The starting design was a 94-residue minibinder of helices and strands, modeled against a type 12 methyltransferase from Burkholderiales, where it lay across a surface made mostly of loops.

Target sequence: MDRRQKIVSGIDLRNSVGIEIGALDKPIVRRADGEIIYVDFSTTEDLIKKYHSDPSVNIENIVDVNAIWGKNTLLQAIGGKKVDYIVASHVIEHVPDLITWLAELRESLNSNGSIRLAIPDRRFTFDYLRHETQLKDVLAAYAVKARVPQPQQLLDHLLGTSVVDIVAAWEGKIDPACLKKHATVPQALNTTQDMITNGTYHDVHCWIFTPLSFAQLFLELAENGLVNLACDNFTETQEYTYEFFVSLKPSDDKQYIVESWVRMIEAVNDHIPGSSSQQLVVANKQIETLRGELKEEMRKRLLSEDMTKEVRSMLHHAENQIHALKGSTSWRVTSPLRVVGNLIRRQWR

Starting design: MSFLEEVLKEFKEKAREFIKEFGIDLSEEDLEEAAERLKELLKAFYESEEELEEYKDNLSFSRDDENGILKASLGMYEYWFYADGEVTVFPKRR

Co-folded model of the target and the binder:
Amino acid sequence: MDRRQKIVSGIDLRNSVGIEIGALDKPIVRRADGEIIYVDFSTTEDLIKKYHSDPSVNIENIVDVNAIWGKNTLLQAIGGKKVDYIVASHVIEHVPDLITWLAELRESLNSNGSIRLAIPDRRFTFDYLRHETQLKDVLAAYAVKARVPQPQQLLDHLLGTSVVDIVAAWEGKIDPACLKKHATVPQALNTTQDMITNGTYHDVHCWIFTPLSFAQLFLELAENGLVNLACDNFTETQEYTYEFFVSLKPSDDKQYIVESWVRMIEAVNDHIPGSSSQQLVVANKQIETLRGELKEEMRKRLLSEDMTKEVRSMLHHAENQIHALKGSTSWRVTSPLRVVGNLIRRQWR
Amino acid sequence: MSFLEEVLKEFKEKAREFIKEFGIDLSEEDLEEAAERLKELLKAFYESEEELEEYKDNLSFSRDDENGILKASLGMYEYWFYADGEVTVFPKRR
């Protein structure tokens, strides 16, 4: 399944109305595909100025932005009319206030609508050394109603990002101690002070995810009533790539929402083939298998030892009976078999 | 000519200019090996030539002259060609 289909599969683009956030010069949904509202935080003109010197952006292909999402809610920005789907490729990791952002997306959707996300997987990106986002990080931004990255988010990005070869990351060949960092401590401090002093916007990765950590965070948010969006579908990070895909849908059924994120947690495979962590998982499974086999062999040996012991006991008893008979007694020798039978049944419990 | 072949052709042209301009000690055989490596990397990340062609207007080349790197940007990836003939791949920096 190609990348575009991983994002928009199951949407009838021709007969639906959608939003694409942050399309820039590479829209997932084109105007020829169906009715689409291109949303950004800046005008087309401002985006052209911002990316004029960036050779990786074809400024001639920057979409005509239909709505500016800045001062107003998303729904207000698009004229108050709800849509059938929202596409956001590599946007969610940049938003200063994740909870508010998700709520405004939900408010803009018709009841059967969906949100389609493409999300960087930190294991294969410049975020390799950074820690996955925790609930407290998201709550702190929500509590202050952050409209720009906060100092801790900015510092974490600037101090934590590094140069990472995707193939090396997949093959388990990264030495974390040898990764080249993007910025120095003085550079990061100066940038953060500029933000505080001058209000300068520094576009950074505020939030850090793997497929597993994303699902775990959304489960926590759902359990606490902070997100009313279920996991409808997902696609894990494909080998030698760096992004995963999540389809979300609105719901008022908290149990359904919670169960949907639990299903994602149970389904994701968070292991890198050939890595030290994957080798550890395989080794632990082998240890568990071998421990089980050893326990069974020990049980079999104990039963065999008990049988040997009982046969010797029966022999000793019969020898004693023969000795007693040679001393003029008429005693019979057939009684030991019932005792052995009962002993065997007790040992197998 | 397929779009993949066009990408590889343009890569080789840019790499020859880069090699010549900086006096890099790489042969045409070394360059063909680098192009084959780039081809392998492109095929690993795209399901089809049709998918790759959707990005045709976003193919760009740049250079890091201080570190001796030729960079190609296409789709969601950035490919780096080094003075020793290696090719590596990174997520697009956004």

On the binder's helical side, F45 rested on target Y240, E47 and E51 met target D2, and Y55 and N58 lay against target K26. Binder M76 reached from a loop toward target R3, H90 and Y242, while its neighbor Y77 touched target I166 and Y242. The binder's fourth strand ran alongside target V163 to I166.

All structures and binding effects described here came from computation rather than experiment. Each mutant was made from the best design up to that point, called the parent, and compared with it.

In the case of D57->E, in the binder's third helix, predicted binding suffered. Aspartate and glutamate both made a backbone hydrogen bond to target N58, and both carry a negative charge. The contacts did not explain the cost of the longer side chain, and D57 stayed.

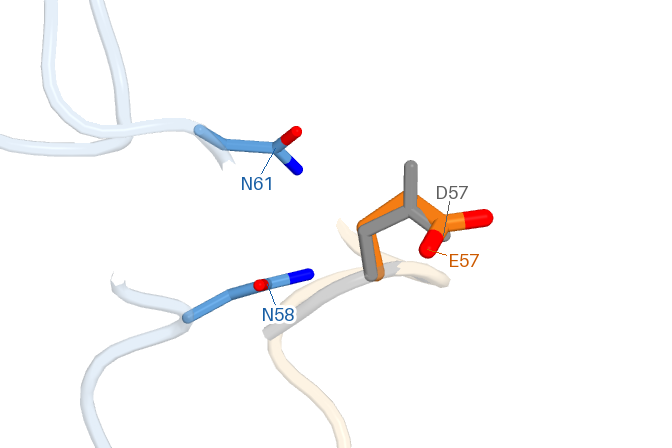
Binder D57->E near target N58 and N61, with the old side chain in gray, the new one in orange and target residues in blue. Here and below, any dashes link polar atoms that lie close in one sampled model; some don't hold up in repeat predictions, and the text doesn't count them.

The next mutant carried the loop replacement M76->I, and the prediction was greatly reduced binding. Isoleucine still touched target R3 and Y242 and kept the backbone hydrogen bond to Y242, but it met target E243 in place of H90. Elsewhere, binder S62 came away from target P55. Branching close to the backbone may have suited this site less well than methionine's flexible chain. The parent was kept.

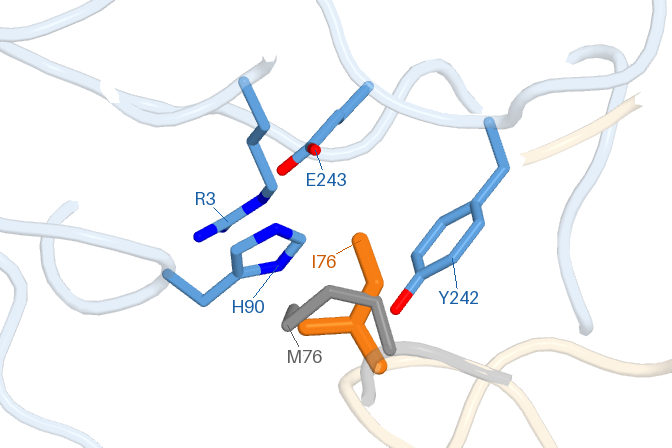
Binder M76->I among target R3, H90, Y242 and E243.

The modeled complex suggested that D57->P greatly loosened binding relative to the parent. Aspartate had hydrogen-bonded through its backbone to target N58, whereas the proline mutant could not be placed reliably on the target. Proline lacks an amide hydrogen and restricts the backbone, so it may have distorted the third helix. It was not carried forward.

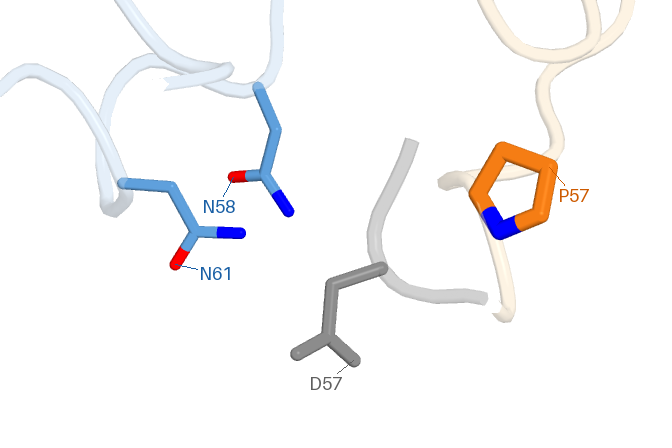
Binder D57->P, laid onto the parent's pose, beside target N58 and N61.

With Y77->K, in the third strand, predicted binding fell sharply. Tyrosine had lain against target I166 and Y242, but with lysine no dependable binding arrangement emerged. A broad ring probably suited those largely nonpolar neighbors better than a slender chain ending in a charge. Y77 was retained.

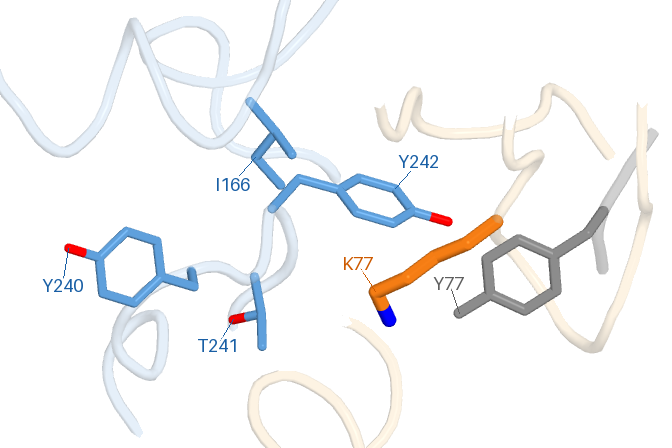
Binder Y77->K with target I166, Y240, T241 and Y242.

For E51->D, in the third helix, the predicted call was much weaker binding. Glutamate had rested against target D2, despite their like charges, and hydrogen-bonded to the backbone of target R3. The mutant's position on the target was uncertain. Since the charge was unchanged, aspartate's shorter reach was a plausible cause, and the parent stood.

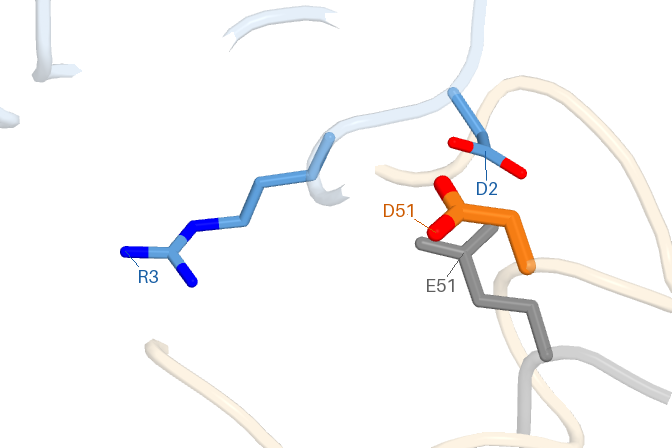
Binder E51->D beside target D2 and R3.

Modeling indicated that E47->K, N58->Y, M76->D and A83->P together loosened binding severely. In the parent, binder E47 had hydrogen-bonded to target Q238, binder N58 had done so to target D25, and M76 had sat among target R3, H90 and Y242. Binder A83, in a loop, had no lasting contact. The mutant gave no trustworthy pose, so the loss could not be traced to any one replacement. All four were dropped.

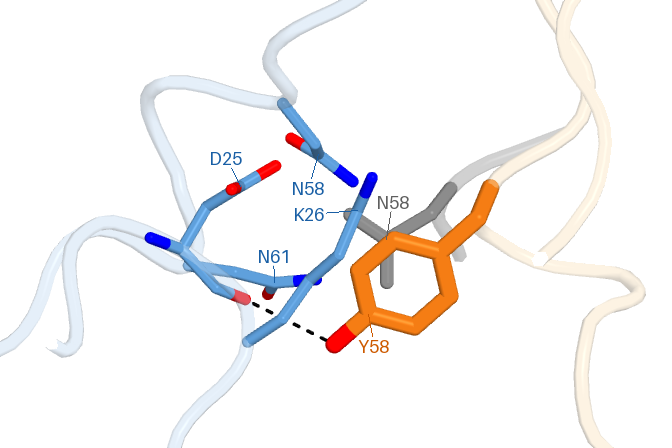
Binder N58->Y near target D25, K26, N58 and N61.

As for A44->M, in the second helix, predicted binding improved. Alanine had made no steady contact, whereas methionine reached target Y240. Its long, sulfur-containing chain can fit closely against an aromatic ring, which probably accounted for the gain, even though binder V89 lost its packing against target I166. This mutant became the parent.

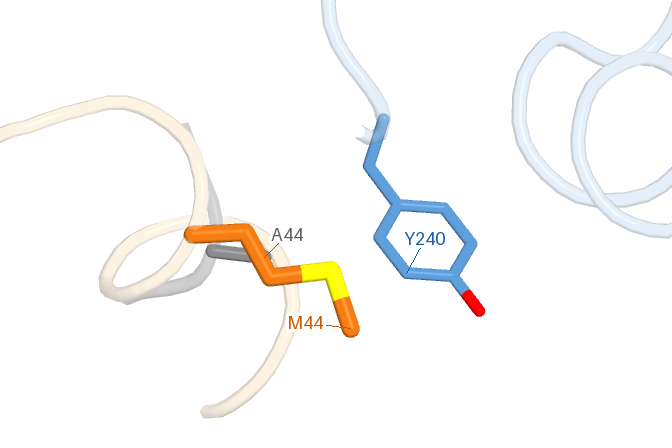
Binder A44->M next to target Y240.

The loop replacement E47->L came next, with a prediction of reduced binding. Leucine lay against target M1 and D2, as glutamate had in this parent. Binder V89 regained its packing on target I166, and binder E51 no longer held its charge close to target D2. These shifts did not explain the decline, although a polar side chain may simply have suited the site better. E47 stayed.

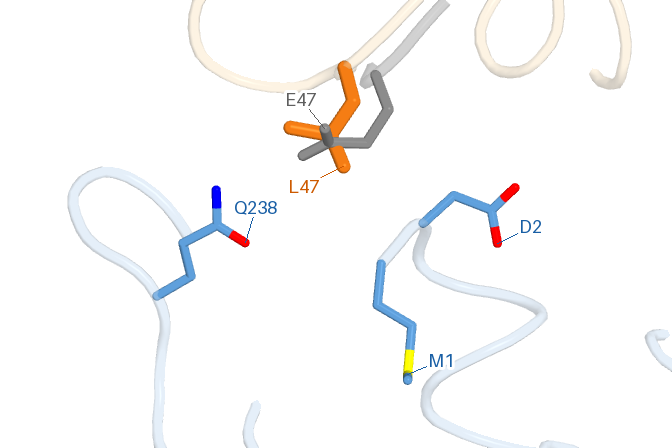
Binder E47->L with target M1, D2 and Q238.

The modeled complex pointed to looser binding for L41->I, in the second helix. Leucine had only grazed target V167, and isoleucine made no persistent contact, while binder V89 gained a backbone hydrogen bond to target D165 and packing against I166. So light a lost touch was a thin explanation, and isoleucine's poorer fit in a helix may have contributed. The replacement was set aside.

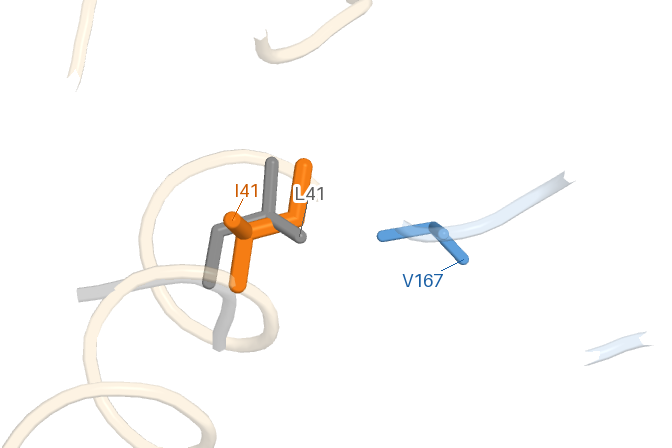
Binder L41->I near target V167.

When L41->F, E47->R, D57->E and K92->R were combined, predicted binding suffered. F41 made fuller contact with target V167, but R47 left target M1 and D2 and only brushed Q238 and E239. E57 kept the backbone bond to target N58. R92 gave up lysine's hydrogen bond to the backbone of target S56 and lay against the like-charged target K26, which binder Y55 no longer touched. D57->E had been unfavorable alone in an earlier parent, but its share here could not be separated. None of the four was kept.

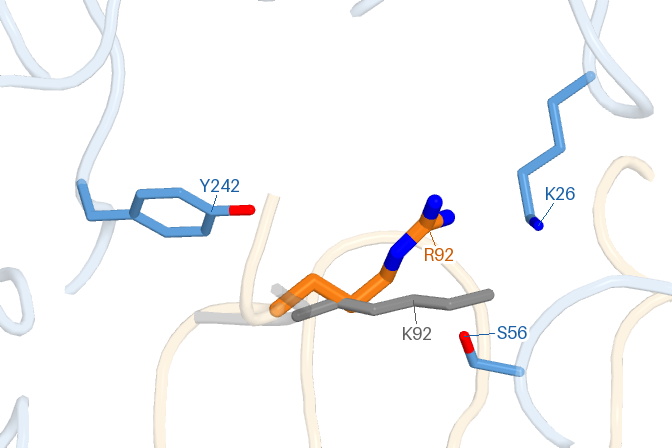
Binder K92->R with target K26, S56 and Y242.

E51->D was examined again, now in the parent carrying M44, and the prediction was a large loss of binding. Aspartate barely reached target D2 and lacked glutamate's hydrogen bond to the backbone of target R3. Binder E47 also lost contact with D2. This supported the inference that side-chain length mattered at position 51, and glutamate remained.

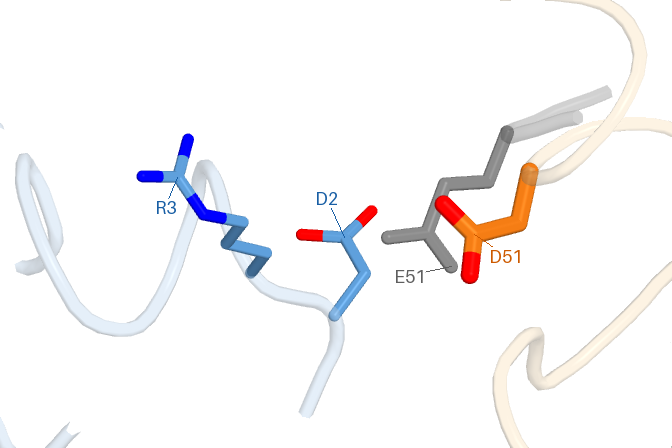
Binder E51->D alongside target D2 and R3.

According to the model, M76->E left binding about the same as the parent's. Glutamate preserved the packing against target R3 and Y242 and the backbone bond to Y242. It lost contact with target H90 and formed salt bridges with target R3 and K26, while approaching the negative target E243. The attractions may have offset that repulsion and the cost of partly burying a charge. Isoleucine had also lost H90 yet fared far worse, which suggested that a long, unbranched chain mattered more than that contact. M76 was retained.

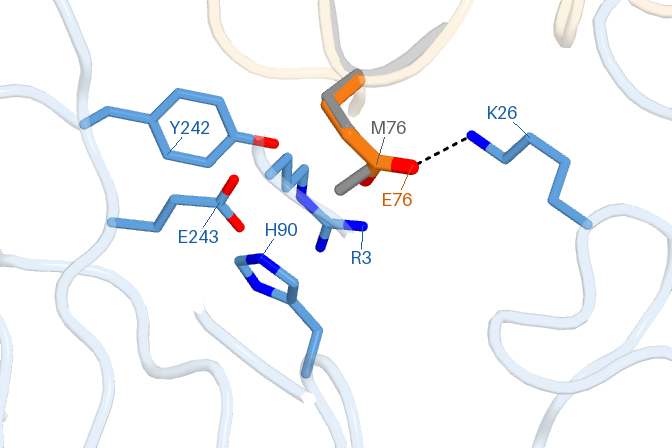
Binder M76->E among target R3, K26, H90, Y242 and E243.

On the matter of V89->A, in the fourth strand, predicted binding improved. Both residues made the same backbone-to-backbone hydrogen bond with target I166, and the differences lay elsewhere. Binder F45 gained contact with target I166 and V167, and binder Y77 hydrogen-bonded to the backbone of target Y240. Meanwhile, binder E47 left target D2, and binder E51 lost both its bond to target R3 and its close approach to the charge of D2. The smaller side chain may have let the binder settle differently around target I166. This mutant became the parent.

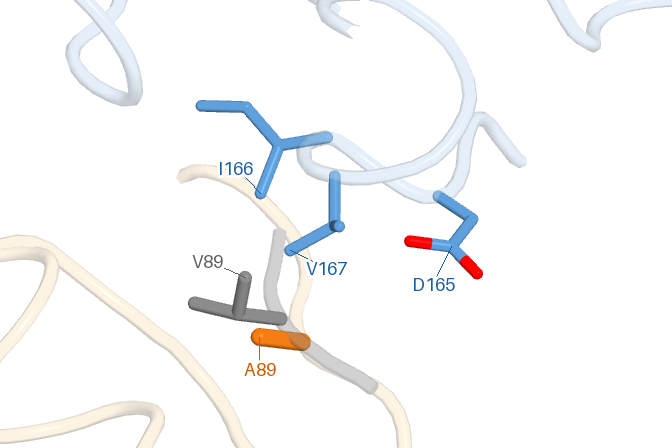
Binder V89->A beside target D165, I166 and V167.

For the mutant combining F45->S, F90->Q, P91->A and K92->A, the predicted call was enhanced binding. F45 had covered target I166, V167 and Y240, whereas serine merely brushed target T241. F90 had lain along target V163 to D165, a stretch that glutamine touched only lightly. A91 preserved proline's contacts with target T125 and Y242, and A92 lost the hydrogen bond to target S56, just grazing F126 and Y242.

Elsewhere, binder Y77 lost its bond to target Y240, but binder E47 returned to target D2, E51 regained its bond to target R3, and binder E54 formed a salt bridge with target R4. Trimming bulky groups may have let the helical side sit better against the target's amino terminus, though no single replacement could be credited. All four passed into the parent.

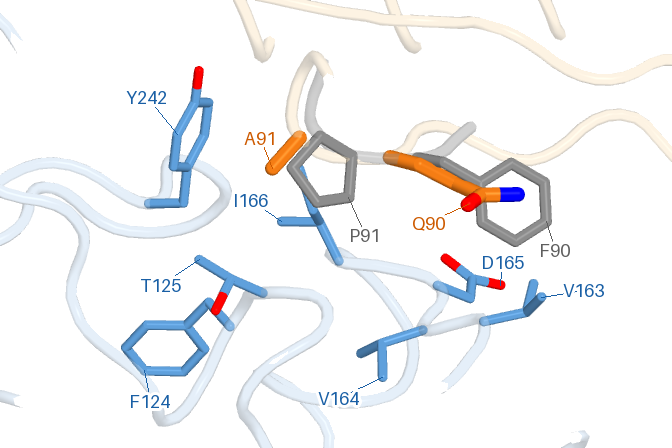
Binder P91->A and F90->Q with target F124, T125, V163 to I166 and Y242.

The modeled complex suggested that N58->D, in the binder's third helix, made little difference to binding. Asparagine had hydrogen-bonded to target D25 and rested on target K26. Aspartate stayed against K26 and formed a salt bridge with it, but exchanged the bond to D25 for a close approach of like charges. The effects plausibly canceled, and the parent was kept.

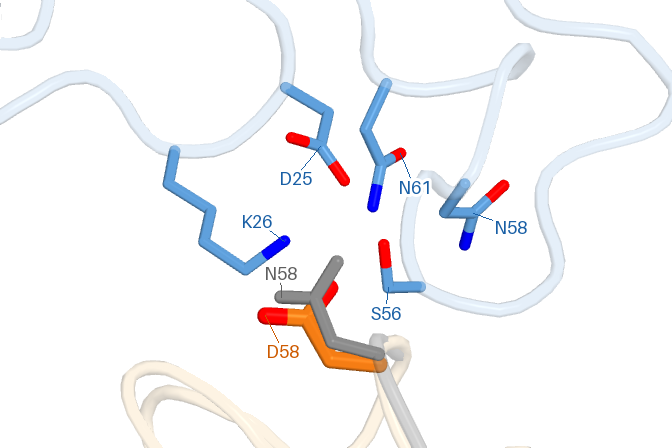
Binder N58->D near target D25, K26, S56, N58 and N61.

The best design overall carried A44->M, F45->S, V89->A, F90->Q, P91->A and K92->A. Its predicted binding was far better than that of the starting design, and its interface was modeled with confidence.

Final design: MSFLEEVLKEFKEKAREFIKEFGIDLSEEDLEEAAERLKELLKMSYESEEELEEYKDNLSFSRDDENGILKASLGMYEYWFYADGEVTAQAARR

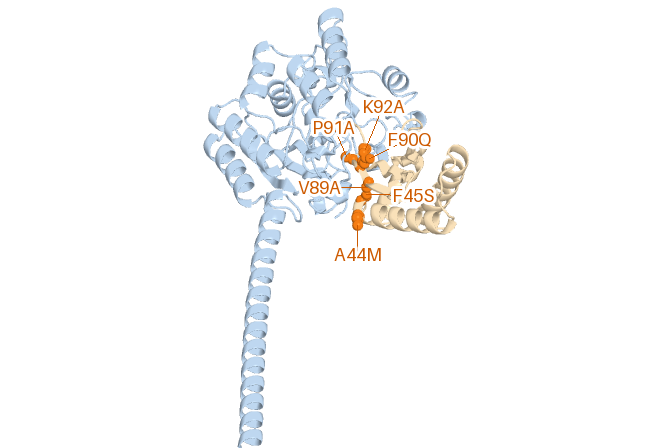
The whole final complex, with the target in pale blue, the binder in pale orange and side chains that differ from the start as orange spheres.

Taken together, the predictions favored a binder that met the target's tyrosines with substantial side chains: methionine at 44 against target Y240, and tyrosine at 77 against target I166 and Y242. At binder position 76 they favored a long, unbranched chain, with methionine and glutamate serving about equally. Near the target's amino terminus, glutamate was preferred at binder positions 47 and 51. Aspartate was the best residue tried at binder position 57, while 58 accepted asparagine or aspartate beside target K26.

Toward the binder's carboxyl end, the predictions favored a small alanine at 89, its backbone paired with target I166. Lighter side chains at 90, 91 and 92, along with serine at 45, were supported only as a set. The binder replacements to avoid, on these predictions, were isoleucine at 41 or 76, leucine at 47, a shortened acid at 51, glutamate or proline at 57, and lysine in place of the ring at 77.